A tryptophan in an alanine-rich helix, with a phenylalanine and several acidic residues nearby, marks this site on a VOC domain-containing protein. The binder is a nanobody. All structures and outcomes here are computed predictions, untested by experiment.

Target: MKRRIALTTLLVADYDAAIAWYTGALGFQVLEDRALGEGKRWVVIGPGSTQDAGLLLAQPADAAQQARIGDQTGGRVDHFLYTDDFWRDHAAMQAFGVEFLETPREEPYGTVAVFRDLYGTKWDLLEPKQ

Starting nanobody: QVQLQESGGGLVQPGGSLRLSCAASGFTFSDYGMSWVRQAPGEGREWVSYINANGDFTYYARSVKGRFTIARDNVKNTLYLLMDSLKSDDTAVYYCARFGKPKVGGRAEIHWGQGTQVTVSS

Predicted structure:
Amino acid sequence: MKRRIALTTLLVADYDAAIAWYTGALGFQVLEDRALGEGKRWVVIGPGSTQDAGLLLAQPADAAQQARIGDQTGGRVDHFLYTDDFWRDHAAMQAFGVEFLETPREEPYGTVAVFRDLYGTKWDLLEPKQ
Amino acid sequence: QVQLQESGGGLVQPGGSLRLSCAASGFTFSDYGMSWVRQAPGEGREWVSYINANGDFTYYARSVKGRFTIARDNVKNTLYLLMDSLKSDDTAVYYCARFGKPKVGGRAEIHWGQGTQVTVSS
Repeated sequence: MKRRIALTTLLVADYDAAIAWYTGALGFQVLEDRALGEGKRWVVIGPGSTQDAGLLLAQPADAAQQARIGDQTGGRVDHFLYTDDFWRDHAAMQAFGVEFLETPREEPYGTVAVFRDLYGTKWDLLEPKQ
Repeated sequence: QVQLQESGGGLVQPGGSLRLSCAASGFTFSDYGMSWVRQAPGEGREWVSYINANGDFTYYARSVKGRFTIARDNVKNTLYLLMDSLKSDDTAVYYCARFGKPKVGGRAEIHWGQGTQVTVSS
């Protein structure tokens, strides 16, 4: 059976600001960007590997969804960005201006630090133990 | 072509207030989300605040939340940062930033202003 979770939705206030921030801060690429009419777009971003899941950027359809920007998980870590070199990416992200919420930790599962994105959504940057 | 010009910086005492302005030209201002970014000497950049294109969503870094207010006037093509309760840690050059239009397979370009110095002296 060949199945995978291909996309997860990230609520954003502004497609272009989100694209610029995530590509600048996290080194992501725009994988797809197509107009769907009436100001809606199909925008997928990700690290660029064809094997990785992508993030589908979505603008809120109503006020309830707008209130969830930056808060899709009620303040829990929303996303986990795995890396093969934690300190390389941590340094590049800090130079871009990414807000890390803690000093990096060494855990049994890897080197990790929580960061906040443009909208205040929490992410883990994690280099897993081999 | 894209031009962003900050103003309103200066020397202020702790607890004081300043209002920064960023005049925008060379693009359709109301189509773009905008940010304020600051950089203290010897430090990396810090994304201070964000406002979306139509102004109905804002975000603030924890270091400034409750003290700073971002606003925009899409008629005058101007971005603002109202800074209250200033602390010495707020001393930095403050930049207006516009997010560029993305290309598939590439990264969007961010356009920066020249910056305005804010100095909070205790």

Each round mutates the reference, the best nanobody so far. Residues are the binder's unless called the target's.

Problem 1. Is the variant with Phe29 to Ile, Gly55 to Thr and Phe57 to Tyr a stronger binder?

Solution. Yes, it is predicted to be far stronger and becomes the reference. In CDR2, Phe57 touches only target Ala13, whereas Tyr57 also reaches target Asp14 and Ala17 in a shifted pose. Its hydroxyl may suit this partly polar edge. Framework Arg62 leaves target Arg116, possibly easing repulsion. Positions 29 and 55 make no lasting contact.

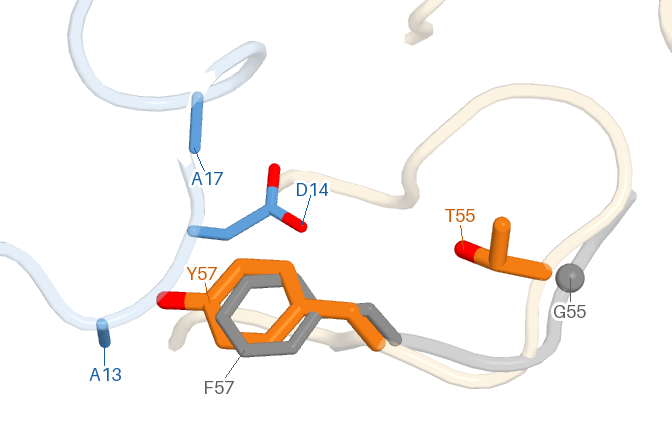
Phe57 to Tyr and Gly55 to Thr near target Ala13, Asp14 and Ala17, with the old binder overlaid (old side chains gray, new orange, target blue). The close-ups each come from a single predicted structure, whose polar contacts are dashed; a bond that most other predictions lack is treated as absent in the text.

Problem 2. Do Tyr57 to Phe and Ile110 to Phe hurt binding?

Solution. Yes, predicted binding suffers greatly. Without its hydroxyl, residue 57 trades target Asp14 and Ala17 for Gln66, and Tyr59 leaves target Leu118. Phe110 reaches target Ala20 and Trp21 as well as Phe96, so wider contact need not mean better fit.

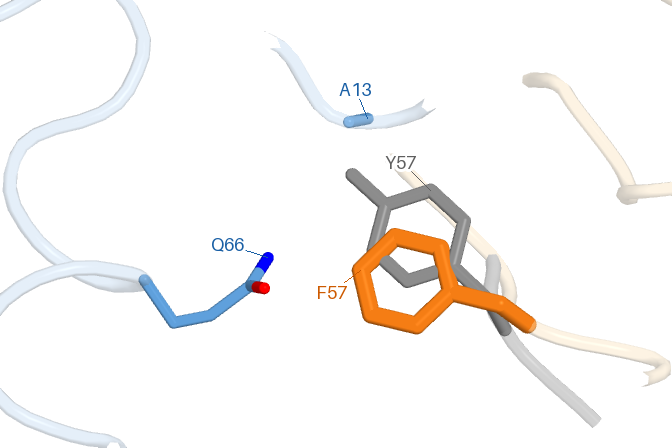
Tyr57 to Phe, overlaid near target Ala13 and Gln66.

Problem 3. How do Asn52 to Ser and Gly100 to Ser affect the bound state?

Solution. The modelled bound state is stabilised, and both mutations carry forward. The contacts do not explain why: Ser52 gives up asparagine's hydrogen bond to target Asp14, and position 100 has no regular partner before or after.

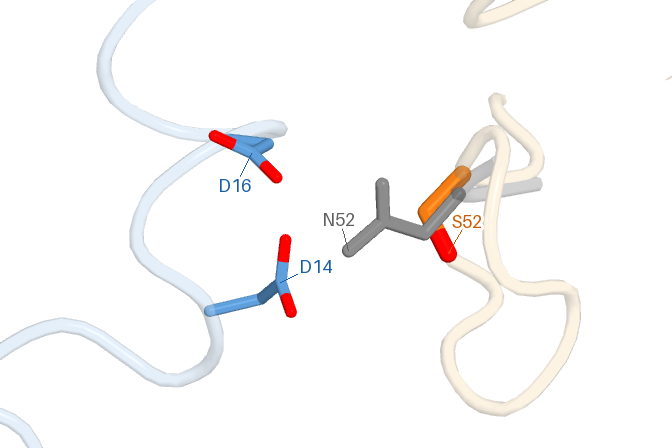
Asn52 to Ser beside target Asp14 and Asp16.

Problem 4. Do Tyr50 to Arg, Tyr57 to Gln, Phe99 to Arg and Ala108 to Lys give a stronger binder than the reference, or a weaker one?

Solution. A far weaker one is predicted, with no reliable pose. Aromatic rings covering target Ala13, Ala17, Ala20 and Phe96 become polar or charged chains, probably a poor match for that nonpolar surface.

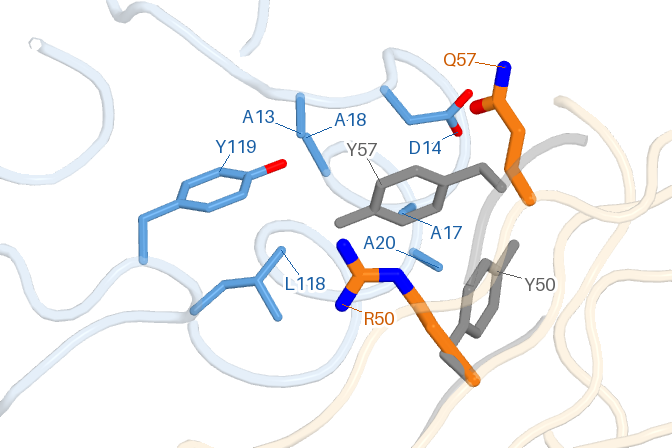
Tyr50 to Arg and Tyr57 to Gln on the earlier pose, near target Ala13, Ala17 and Ala20.

Problem 5. Up, down or flat: binding after Asn54 to Lys, Phe99 to Ala and Lys103 to Arg?

Solution. Predicted binding is sharply down. Ala99 loses the ring's packing against target Ala20 and Phe96, and Gly106 loses its backbone hydrogen bond to target Val30. Positions 54 and 103 have marginal contact at most.

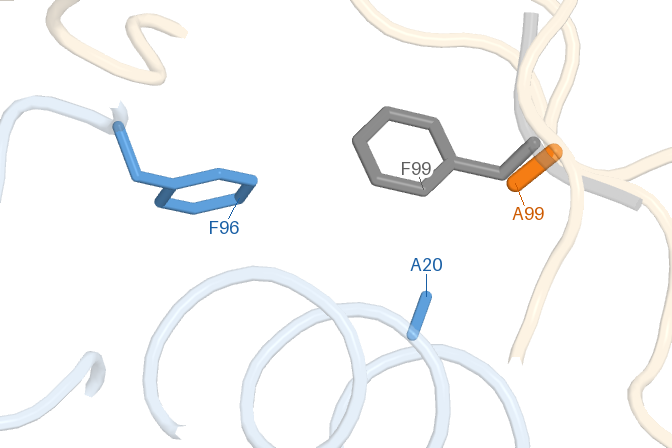
Phe99 to Ala beside target Ala20 and Phe96.

Problem 6. Would Tyr50 to Phe, Tyr59 to Arg, Phe99 to Tyr and Val104 to Asp make binding worse or better?

Solution. Much worse, in a prediction that leaves the pose uncertain. Tyr59's hydrogen bond to the target's Leu118 backbone is put at risk, and Asp104 may repel target Glu32, where valine rests.

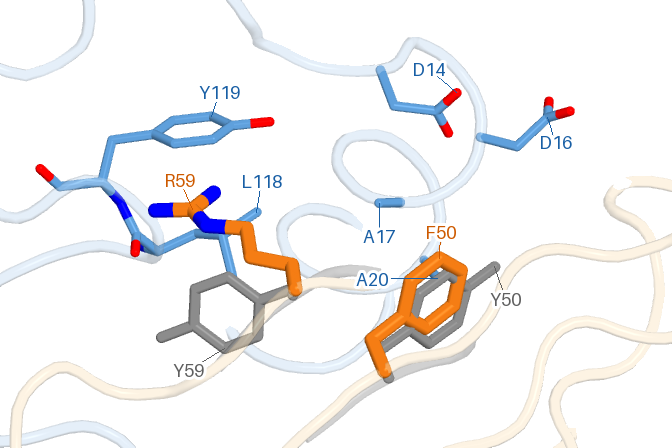
Tyr59 to Arg and Tyr50 to Phe on the earlier pose, near target Ala17 and Leu118.

Problem 7. Is the variant with just Phe99 to Ala and Lys103 to Arg a stronger binder?

Solution. No, it is predicted to be far weaker, without a dependable pose. Round 5's setback therefore does not require Lys54. Lost packing on target Ala20 and Phe96 may matter in this CDR3 context, but Arg103 could also be responsible.

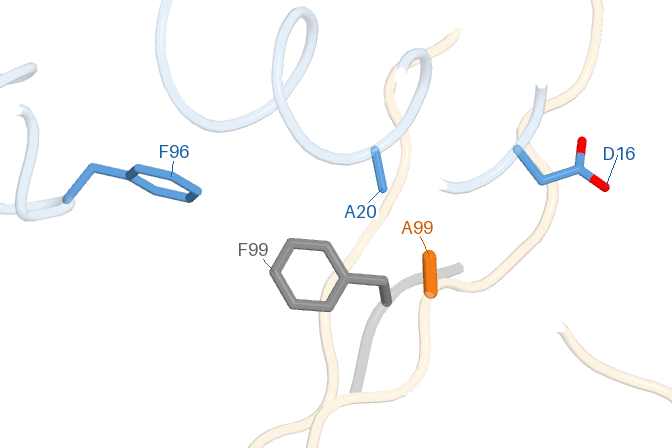
Phe99 to Ala near target Asp16, Ala20 and Phe96.

Problem 8. Do Tyr59 to Phe, Lys103 to Asn and Gly106 to Arg hurt binding?

Solution. Yes, computed binding suffers badly, and placement is uncertain. Phe59 lacks a hydroxyl to offer the target's Leu118 backbone, while arginine may disturb the loop where Gly106 bonds to target Val30.

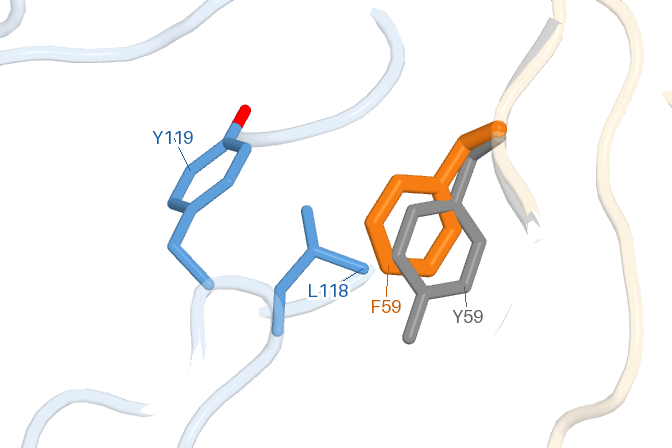
Tyr59 to Phe on the earlier pose, near target Leu118 and Tyr119.

Problem 9. How do Pro102 to Tyr, Lys103 to Phe, Gly105 to Tyr and Ile110 to Met affect the bound state?

Solution. It is strongly destabilised in the prediction, with no clear pose. In the reference, Pro102 rests on target Ile19 and Val30, and Gly105 pairs with that valine's backbone. Bulky rings may prevent the loop shape that proline and glycine allow.

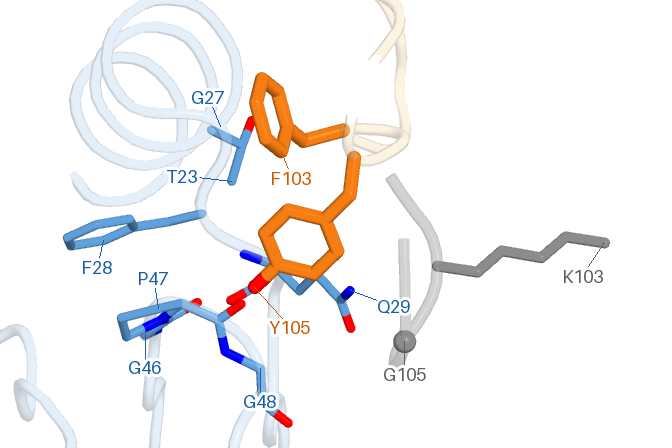
Lys103 to Phe and Gly105 to Tyr on the earlier pose, near target Thr23 and Gln29.

Problem 10. Do Tyr50 to Arg, Tyr57 to Asp, Lys103 to Asp and Ile110 to Phe give a stronger or a weaker binder?

Solution. A much weaker one is expected, and no trustworthy pose emerges. Charges replace both tyrosines covering target Ala17, and Asp57 may also repel target Asp14.

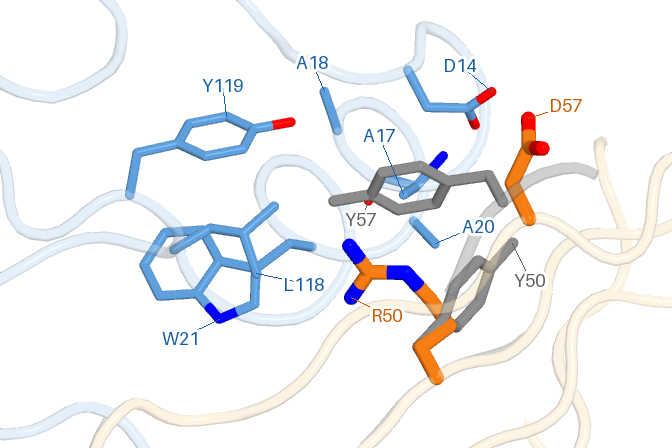
Tyr50 to Arg and Tyr57 to Asp on the earlier pose, near target Asp14 and Ala17.

Problem 11. Up, down or flat: binding after Tyr59 to Gln, Gly106 to Phe and Arg107 to His?

Solution. Predicted binding is down. Gln59 still touches target Leu118 but loses the hydrogen bond, and Phe106 loses the backbone bond to target Val30. His107 leaves target Thr23. New contacts elsewhere apparently do not compensate.

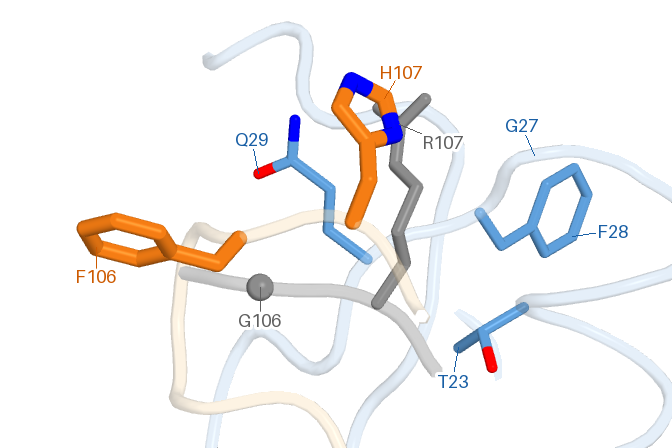
Arg107 to His and Gly106 to Phe near target Thr23, Gly27 and Gln29.

Problem 12. Would Tyr59 to Ile and Val104 to Tyr make binding worse or better?

Solution. Far worse, as modelled. Tyr104 covers target Leu31 as well as Glu32, but Ile59 forms no hydrogen bond to target Leu118, and Ala108 loses its bond to target Thr23. Extra packing seems a poor substitute here.

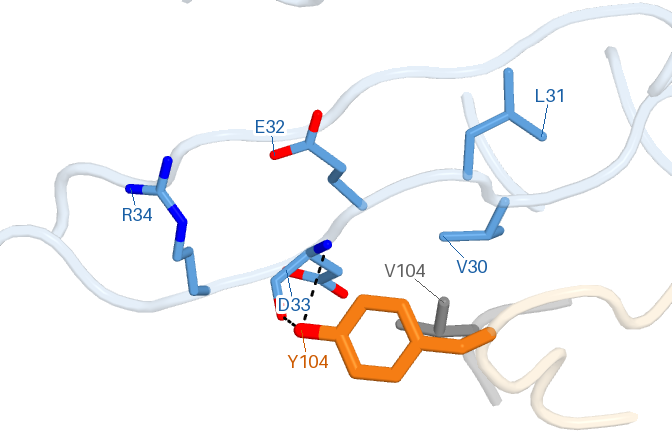
Val104 to Tyr beside target Leu31 and Glu32.

Problem 13. Is the variant with Tyr57 to Phe, Ser100 to Gly, Lys101 to Gly and Gly106 to Glu a stronger binder?

Solution. No, it is predicted to be far weaker. Phe57 keeps tyrosine's partners, but CDR3 loses backbone bonds to target Val30 and Thr23. Adjacent glycines may leave the loop too flexible.

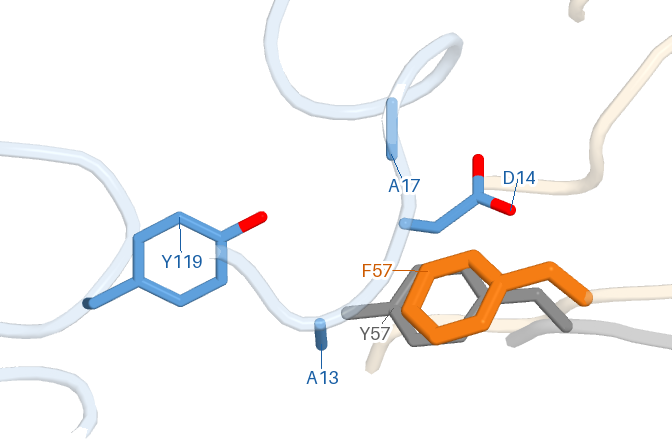
Tyr57 to Phe beside target Ala13, Asp14 and Ala17.

Problem 14. Do Tyr50 to Arg, Lys101 to Tyr and Gly105 to Ser hurt binding?

Solution. Yes, predicted binding suffers severely, with no convincing pose. Removing Lys101's charge near target Arg41 could help, but arginine probably suits target Ala17 and Ala20 poorly, and Ser105 may strain the backbone pairing with target Val30.

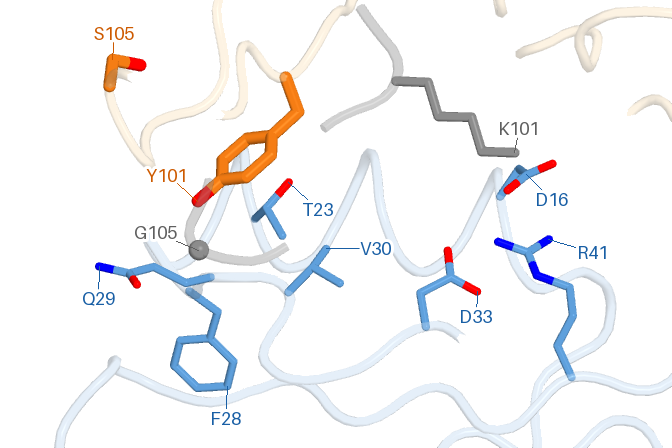
Lys101 to Tyr and Gly105 to Ser on the earlier pose, near target Val30 and Arg41.

Problem 15. How do Tyr57 to Phe, Phe99 to Leu and Ser100 to Gly affect the bound state?

Solution. The modelled bound state is greatly destabilised. Phe57 leaves target Asp14 and Ala17, Leu99 keeps target Ala20 but misses Phe96, and framework Trp47 leaves target Trp21. The nonpolar packing appears to loosen broadly.

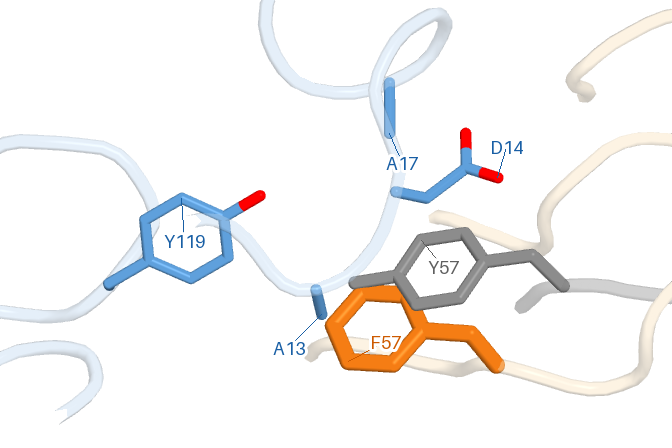
Tyr57 to Phe near target Ala13 and Tyr119.

Problem 16. Do Asn54 to Lys, Phe99 to Ala, Lys101 to Gln and Gly106 to Glu give a stronger or a weaker binder?

Solution. A stronger one is predicted, and it becomes the reference. Gln101 removes a positive charge near target Arg41, Tyr50 gains a hydrogen bond to the target's Asp16 backbone, and Ser100 settles against target Ala20. These gains may outweigh the loss of Phe99's packing and Gly106's backbone bond, so neither is indispensable. Lys54 and Glu106 have no lasting partners.

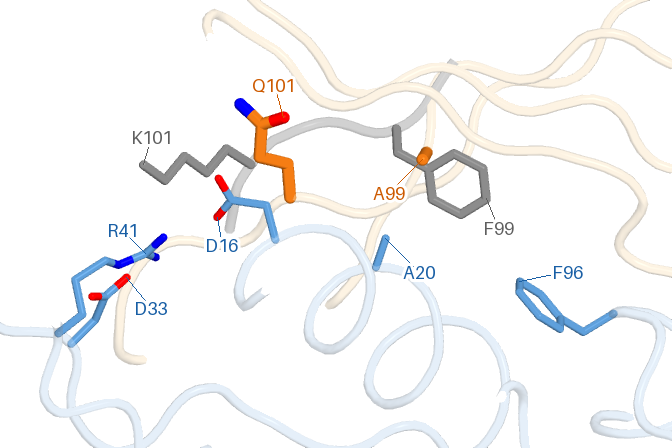
Phe99 to Ala and Lys101 to Gln near target Ala20, Arg41 and Phe96.

Problem 17. Up, down or flat: binding after Tyr50 to Phe, Tyr57 to Pro, Ser100 to Asp and Gly105 to Tyr?

Solution. Computed binding is steeply down, and the pose is unresolved. Positions 50 and 100 lose the hydroxyls suited to bonding with target Asp16 and Thr23. Proline removes the aromatic cover on target Ala13, and Tyr105 may upset pairing with target Val30.

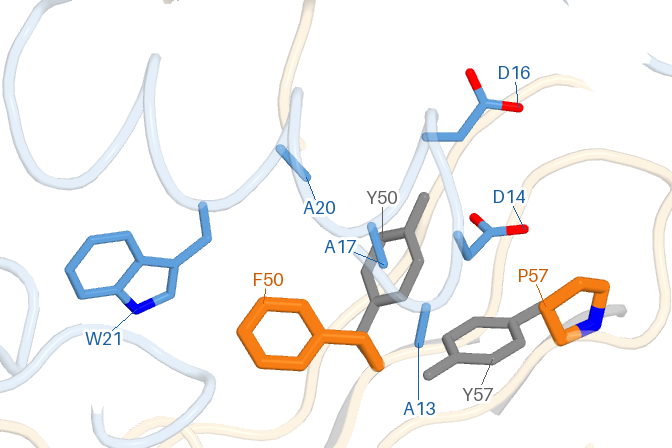
Tyr50 to Phe and Tyr57 to Pro on the earlier pose, near target Ala13, Asp16 and Ala17.

The best design comes from round 16 and retains the mutations of rounds 1 and 3. It is predicted to bind far better than the starting nanobody.

Final nanobody: QVQLQESGGGLVQPGGSLRLSCAASGFTISDYGMSWVRQAPGEGREWVSYISAKTDYTYYARSVKGRFTIARDNVKNTLYLLMDSLKSDDTAVYYCARASQPKVGERAEIHWGQGTQVTVSS

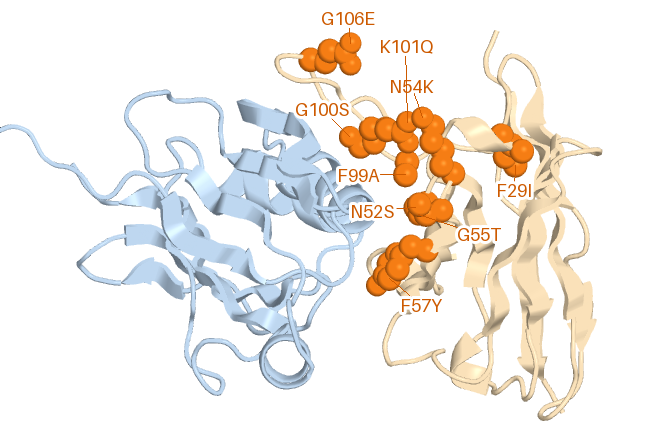
The final complex, with the target pale blue, the binder pale orange and side chains changed from the start as orange spheres.

The predictions favor tyrosines at 50, 57 and 59. Their rings cover target Ala13, Ala17, Ala20 and Leu118, while Tyr50 and Tyr59 also bond to the target's backbone. Hydrophobic Trp47 and Ile110 meet target Phe96, with Trp47 also on target Trp21. In CDR3, the favored pattern is a small polar Ser100 at target Thr23, Pro102 and Val104 for compact packing, Gly105 for pairing with target Val30, and probably a neutral Gln101.

They disfavor replacing those tyrosines, especially with charges, and changing Gly105 or enlarging Ile110. Every variant altering Lys103 also fares poorly, though its faint contact does not explain why. Because all mutations come in groups, these preferences are inferences, and context matters: Ala99 appears in both poor variants and the best design.